# Side-chain substitutions in a nanobody against a Microbulbifer protein

The target is an ABM domain-containing protein from Microbulbifer.

Target sequence: MIYVLIEREIAPDMQSNYEQAARKLLNHAYRTVGFIEGQTYTAKENPLRRFTLSKWQSDLHWEHWYTSEERRGQMALLKPMLKEDERITILEAASE

Starting nanobody, numbered sequentially along its chain: EVQLVESGGGLVQAGGSLRLSCVASGIISDIYPIAWYRQPPGNERDWVATIGEDMIFYADSVKGRFTVSRDNAKNTLYLQMNSLEPEDTATYYCWDAYDDIWGQGTLVTVSS

The predicted pose of the binder on its target:
């Protein structure tokens, strides 16, 4: 079991476009083998900052999705709408 | 590998219209996004519009004036530009998002 945190900042005036394209990306992720669950968040102080926390069966399932042609195509829709490249952090349960 | 060739650029008066074409010389899947970008003289390349499988997106500066369409039978992407302004003067490029491949560009000059 792993968690994946994705951080994005939406470029100015792109929020509506981003939300439409990101919804489609999330729908594709939901159907991917190894996807368990996910939730998207907005930073309270900046509505253009978006966070997705998703749970995957393994690193291998996440890597297969992350490098897939399907994700690559969907990310190409998002690319013009981002201020900068997304930041991805792979997480596992802490022993604490 | 896909090669992209833009055409249809030229000189046009403000308020005029032009239609640009981007012809692909390889296999293009209609599920991968293709986009138009433009580079004004002396400036960075700006995004104009993207057409995906079932969604089309436009930059705010061109909404209502520009229309993207695709003819899959001809492997061609179109950009219909109406109500052109001098600020639309640029070299226009098409971009294949899947292979990260750019065309050579077509120059559009809009005169006052």
């Amino acid at each position: 079991m792993i968690y994946v945190l994705i951080e994005r900042e939406i470029a100015p005036d792109m929020q509506s476009n981003y939300e439409q394209a990101a919804r489609k990306l999330l729908n594709h992720a939901y159907r991917t083998v190894g996807f368990i669950e996910g939730q998207t968040y907005t930073a309270k102080e900046n509505p253009l900052r978006r966070f997705t926390l998703s749970k995957w069966q393994s690193d291998l399932h996440w890597e297969h999705w992350y490098t897939s042609e399907e994700r690559r195509g969907q990310m190409a829709l998002l690319k013009p709408m981002l201020k900068e490249d997304e930041r991805i952090t792979i997480l596992e349960a802490a022993s604490e | 590998e896909v090669q992209l060739v833009e055409s249809g650029g030229g000189l046009v008066q403000a308020g005029g219209s032009l239609r640009l074409s981007c012809v692909a010389s390889g296999i293009i899947s209609d599920i991968y996004p293709i986009a138009w970008y433009r580079q004004p003289p002396g400036n960075e390349r700006d995004w104009v519009a993207t057409i995906g499988e079932d969604m089309i997106f436009y930059a705010d500066s061109v909404k209502g004036r520009f229309t993207v369409s695709r003819d899959n039978a001809k492997n061609t992407l179109y950009l219909q530009m109406n109500s052109l302004e001098p600020e639309d003067t640029a070299t226009y490029y098409c971009w294949d998002a899947y292979d990260d491949i750019w065309g050579q560009g077509t120059l559009v000059t809009v005169s006052s």

Every structure and binding effect described here is computed, not measured.

## 1. P33D/Y98F

In the starting baseline, CDR1 Pro33 rests against the target's helical Gly73, Ala76 and Leu77. CDR3 Tyr98 packs and hydrogen-bonds with target Glu69 and makes a backbone hydrogen bond to Arg72.

The pair is predicted to impair binding severely and is dropped. No reliable binding pose emerges. A charge on a nonpolar patch or the missing tyrosine hydroxyl could be responsible.

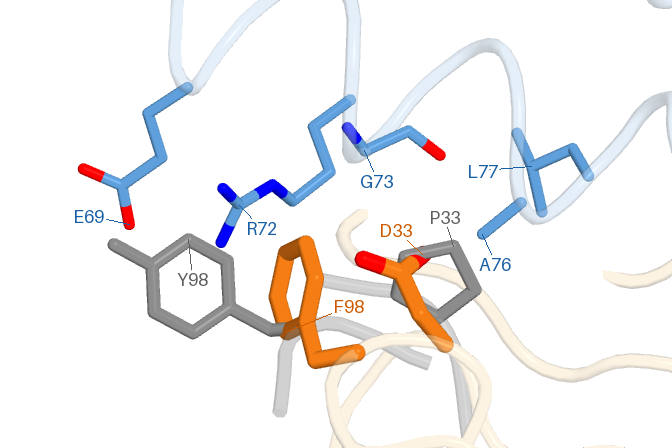
P33D/Y98F near target Glu69, Arg72, Gly73, Ala76 and Leu77, with old side chains gray, new ones orange and target residues blue. Throughout, dashed lines are the polar contacts of just the one model drawn; the text follows the consensus of the predictions, so the two can differ.

## 2. Y32K

Tyr32, in CDR1, hydrogen-bonds to the target's Glu69 and lies against both it and Gly73.

Lysine is predicted to improve binding, so this variant becomes the baseline. Lys32 makes no lasting contact, but binder Trp95, Ala97 and Tyr98 gain packing on target Lys79, Ala76 and Gly73, respectively. Removing the ring may let CDR3 settle closer.

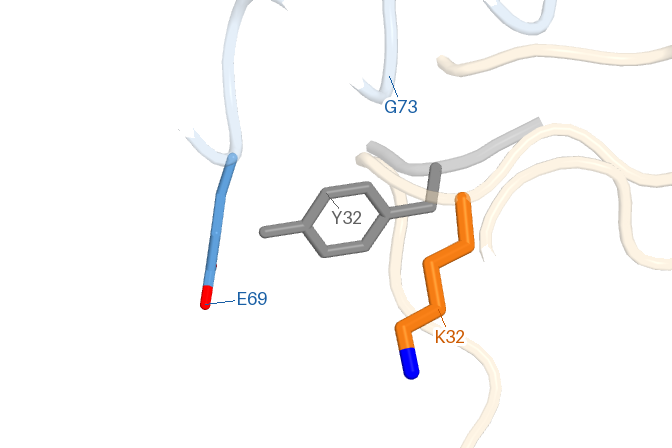
Y32K beside target Glu69 and Gly73.

## 3. D54Y

CDR2 Asp54 forms a salt bridge with Lys24, on a target helix.

Predicted binding is greatly impaired, and Asp54 stays. The variant cannot be placed on the target with confidence, plausibly because a bulky, neutral ring cannot replace the charge pairing.

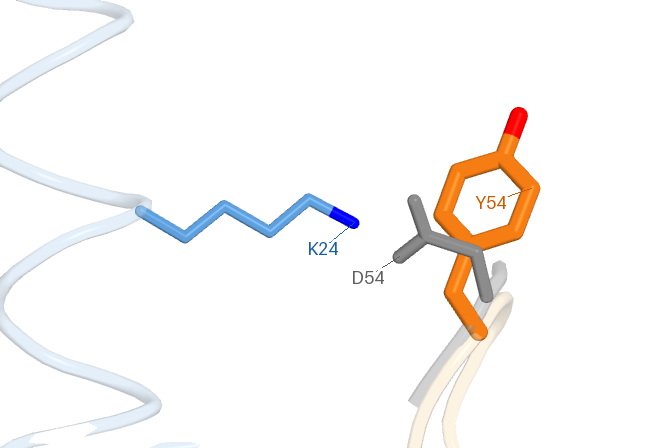
D54Y beside target Lys24.

## 4. T50S/M55I

In CDR2, Thr50 grazes the target's Leu77 and Pro80, while Met55 packs against its Gln20 and Lys24.

Together these are predicted to improve binding, and both join the baseline. Ser50 touches as lightly as before, Ile55 keeps only Lys24, and framework Trp47 gains target Met81. A smaller residue 50 might let Trp47 approach, though neither substitution is tested alone.

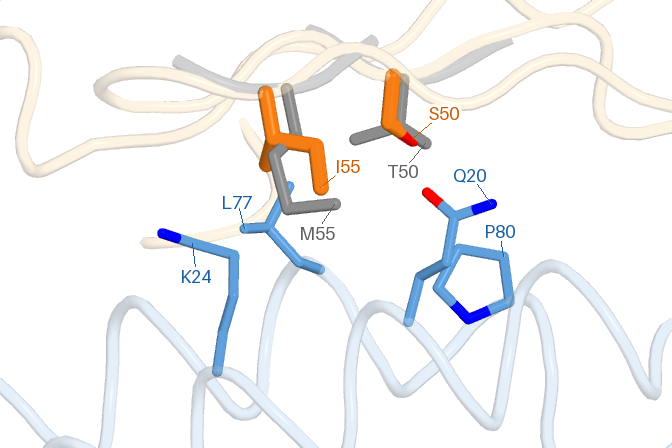
T50S/M55I with target Gln20, Lys24, Leu77 and Pro80.

## 5. G52V/I55L

CDR2 Gly52 just reaches the target's Leu77, and Ile55 leans on its Lys24.

A large impairment of binding is predicted, leaving the baseline unchanged. No trustworthy pose is found. Valine may crowd the space glycine leaves open, but leucine's part cannot be separated.

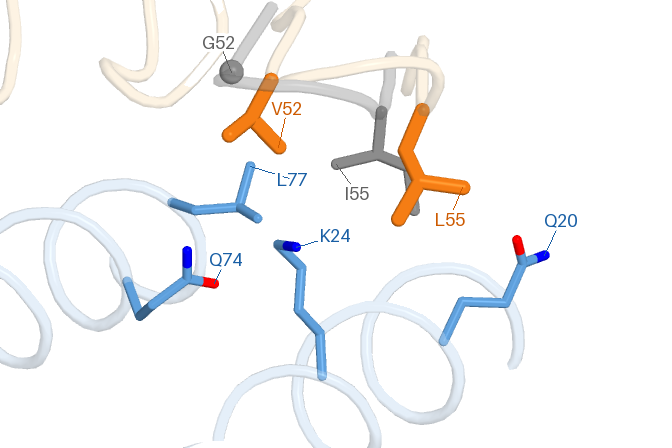
G52V/I55L with target Gln20, Lys24, Gln74 and Leu77.

## 6. I28T

Ile28, in CDR1, has no persistent contact with the target.

Predicted binding is essentially unchanged, and Ile28 is retained. Threonine also stays clear of the target, which probably explains why the added polarity matters so little.

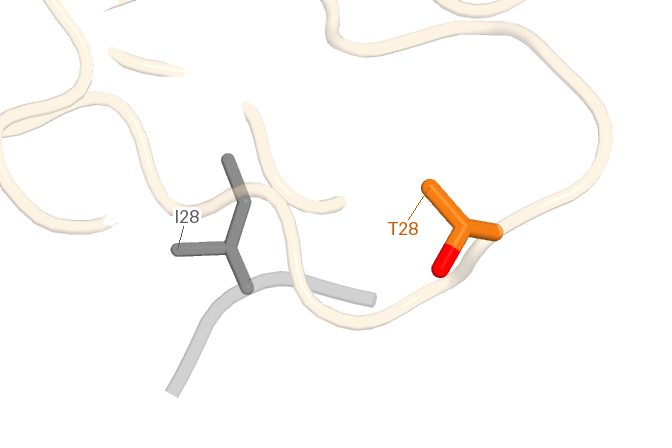
I28T, with the old binder overlaid on the new pose and no target residue close enough to draw.

## 7. P33V/Y98Q

Pro33 covers the target's Gly73, Ala76 and Leu77. Tyr98 now packs on target Arg72 and Gly73, keeping its backbone hydrogen bond to Arg72.

This variant is predicted to impair binding and is set aside. Gln98 preserves the backbone bond but not the packing, Val33 misses Ala76, and binder Trp47 loses target Met81. Thinner packing overall is the likely cost.

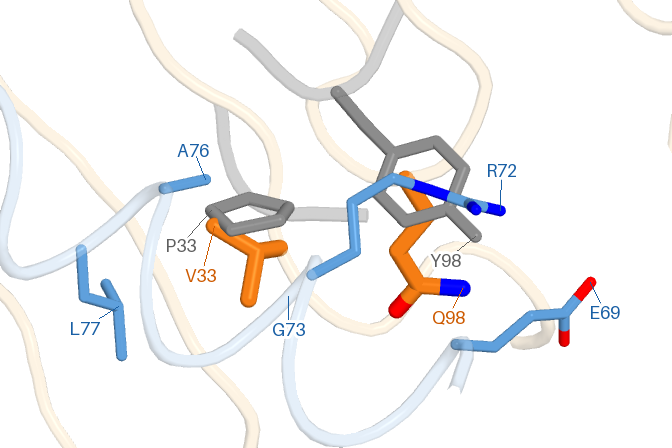
P33V/Y98Q with target Glu69, Arg72, Gly73, Ala76 and Leu77.

## 8. D54Y

This substitution returns in the baseline carrying Ser50 and Ile55, where Asp54 still pairs with the target's Lys24.

Again it is predicted to impair binding sharply and is rejected. Tyr54 finds no stable contact, suggesting that the salt bridge is lost with nothing in return.

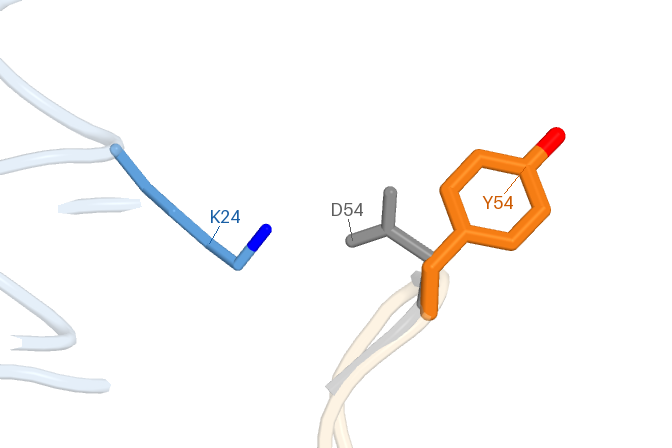
D54Y near target Lys24.

## 9. G52I/F57L/Y58I

In CDR2, Gly52 brushes target Leu77, and Phe57 spans the target's Asn17, Gln20, Ala21, Leu77 and Met81. Tyr58 makes a backbone hydrogen bond to Asn17.

The combination is predicted to impair binding and is not kept. Leu57 loses Ala21, while Ile58 retains the backbone bond. Ile52 gains packing on target Gly73, Gln74 and Leu77, binder Trp47 reaches Asn17, and binder Glu53 bonds with target Lys24 and His28. These gains leave the outcome unexplained, although losing the Phe57 ring may outweigh them.

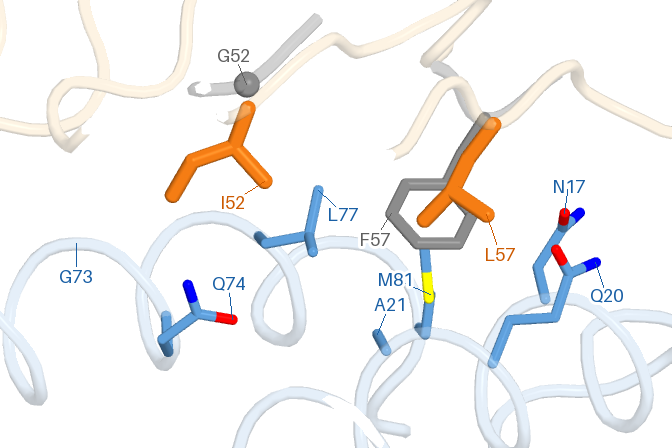
G52I and F57L with target Asn17, Gln20, Ala21, Gly73, Gln74, Leu77 and Met81.

## 10. P33Y

Pro33 sits on the small patch formed by target Gly73, Ala76 and Leu77.

With tyrosine, predicted binding is impaired, so proline remains. Tyr33 touches Gly73 and Leu77 but misses Ala76. Its ring is probably too large to sit snugly here.

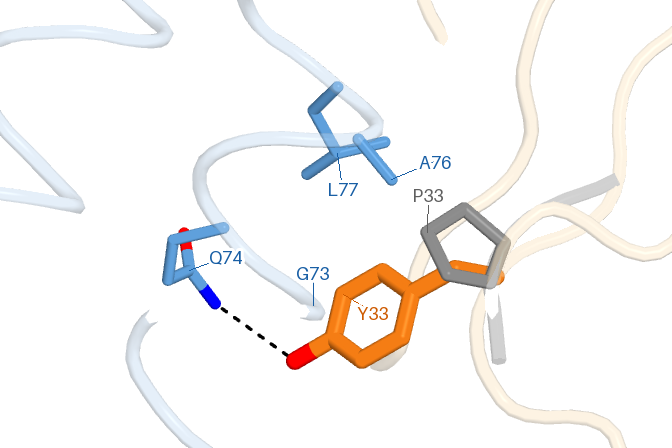
P33Y with target Gly73, Gln74, Ala76 and Leu77.

## 11. S50V

Ser50 lies at the fringe of the target's Leu77 and Pro80.

Valine is predicted to impair binding substantially and is discarded. It packs on Leu77, but binder Trp47 loses target Met81. Like the original threonine, valine branches close to the backbone, which may hold Trp47 away. That alone hardly explains so large an effect.

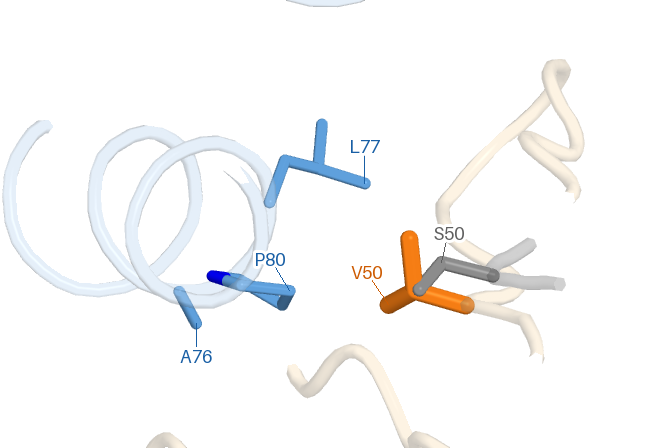
S50V with target Ala76, Leu77 and Pro80.

## 12. I31L/P33V/D99N

CDR1 Ile31 skims the target's Glu69 and Gly73, Pro33 packs on its Gly73, Ala76 and Leu77, and CDR3 Asp99 lightly touches its Arg72.

The prediction is improved binding, and all three enter the baseline. Leu31 makes no steady contact and Asn99 remains marginal. Val33 covers the whole patch this time, and binder Lys32 gains a salt bridge to target Glu69. That bridge may help, but no single substitution can be credited.

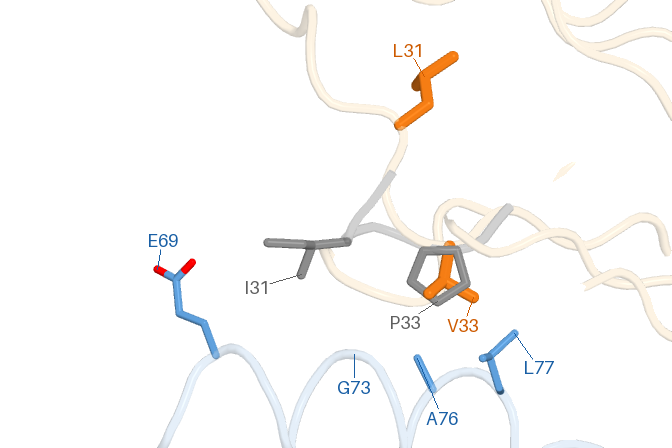
I31L and P33V with target Glu69, Gly73, Ala76 and Leu77.

## 13. I51L/F57S/Y58H

CDR2 Ile51 barely reaches target Leu77. Phe57 fills the surface between the target's Ala21 and Met81, and Tyr58 has its backbone bond to target Asn17.

These substitutions are predicted to impair binding heavily, and none is adopted. The pose shifts: Leu51 loses contact, Ser57 and His58 only graze the target, and the Lys32 salt bridge breaks. Binder Ile55 gains packing, Trp95 trades target Lys79 for Ala76, and Val33 loses Ala76. Removing the Phe57 ring is the likeliest cause, though it is not isolated.

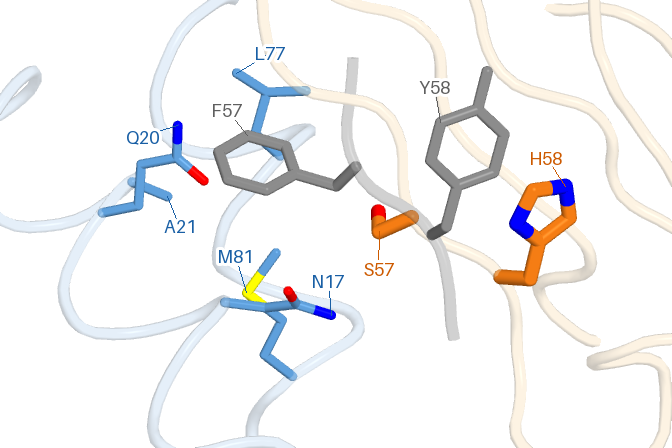
F57S and Y58H with target Asn17, Gln20, Ala21, Leu77 and Met81.

## 14. W95D

Trp95, at the base of CDR3, packs against the target's Lys79.

Aspartate is predicted to improve binding and is carried forward. Asp95 has no steady target contact, while binder Ile55 picks up target Gln20. Longer-range attraction to Lys79 is conceivable, but the contacts do not clearly explain the gain.

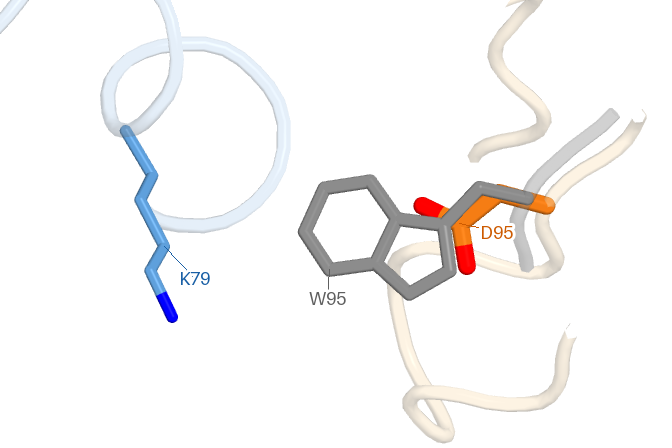
W95D near target Lys79.

## 15. I55A

Ile55 now rests on the target's Gln20 and Lys24.

Alanine leaves predicted binding about level, and the baseline keeps isoleucine. Ala55 retains only Lys24, and binder Phe57 loses target Asn17. Those two lost contacts apparently contribute little.

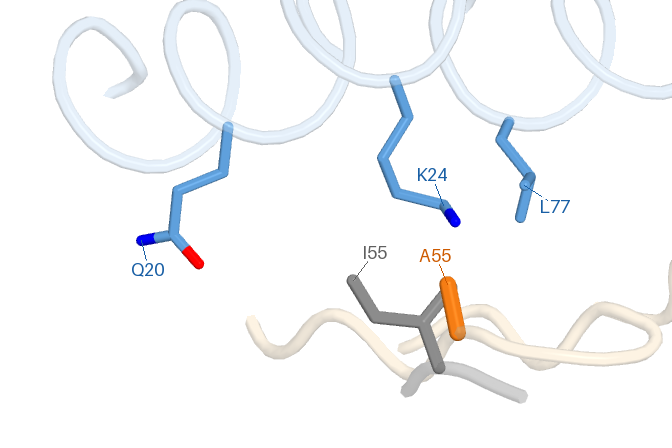
I55A with target Gln20, Lys24 and Leu77.

## 16. S50G/A97L/Y98F

Ser50 grazes target Leu77 and Pro80, and CDR3 Ala97 now only brushes target Ala76. Tyr98 packs on the target's Arg72 and Gly73, with its backbone bond to Arg72.

Binding is predicted to be strongly impaired, so the baseline stands. Gly50 still grazes Leu77, Leu97 packs on Ala76, and Phe98 keeps tyrosine's contacts and adds Glu69. However, binder Ile55 loses target Gln20 and Phe57 loses Leu77. Added bulk in CDR3 may tilt CDR2 away, though the cause is unresolved.

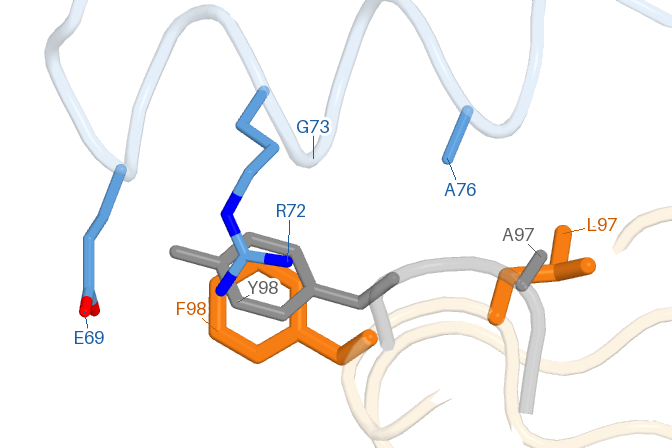
A97L and Y98F with target Glu69, Arg72, Gly73 and Ala76.

## The resulting design

Variant 14 is the best overall, carrying I31L/Y32K/P33V/T50S/M55I/W95D/D99N. It is predicted to bind far better than the starting nanobody, with a confidently modelled interface.

Final sequence: EVQLVESGGGLVQAGGSLRLSCVASGIISDLKVIAWYRQPPGNERDWVASIGEDIIFYADSVKGRFTVSRDNAKNTLYLQMNSLEPEDTATYYCDDAYNDIWGQGTLVTVSS

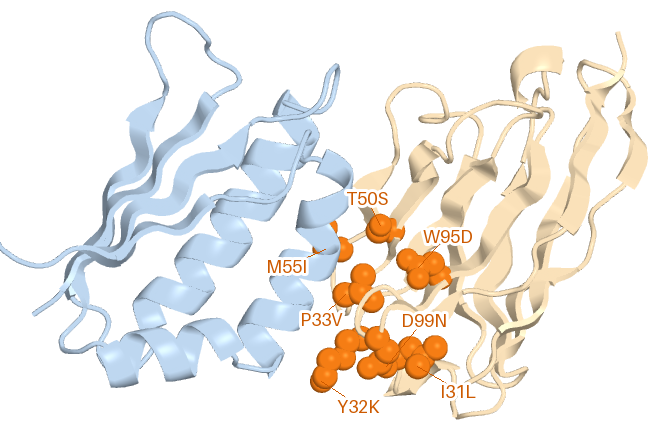
The final complex, with the target pale blue, the binder pale orange and side chains that differ from the start as orange spheres.

## What this target wants

The predictions favor nonpolar packing around the target's Leu77, flanked by polar anchors. Binder Phe57 supplies a broad ring reaching from target Asn17 to Met81, and Trp47 covers Met14, Pro80 and Met81. Position 33 suits a compact nonpolar residue, valine or proline, against Gly73, Ala76 and Leu77.

At the flanks, the predictions favor acidic Asp54 opposite target Lys24, Tyr58 with its backbone bond to Asn17, and Tyr98 against Arg72 and Gly73. Position 55 accepts isoleucine or alanine, and lysine at 32 and aspartate at 95 are preferred to the original aromatic residues.

The predictions argue against tyrosine at 33 or 54 and valine at 50. More tentatively, because these come only in combinations, they disfavor aspartate at 33, enlarging Gly52, shrinking Phe57 and replacing Tyr98.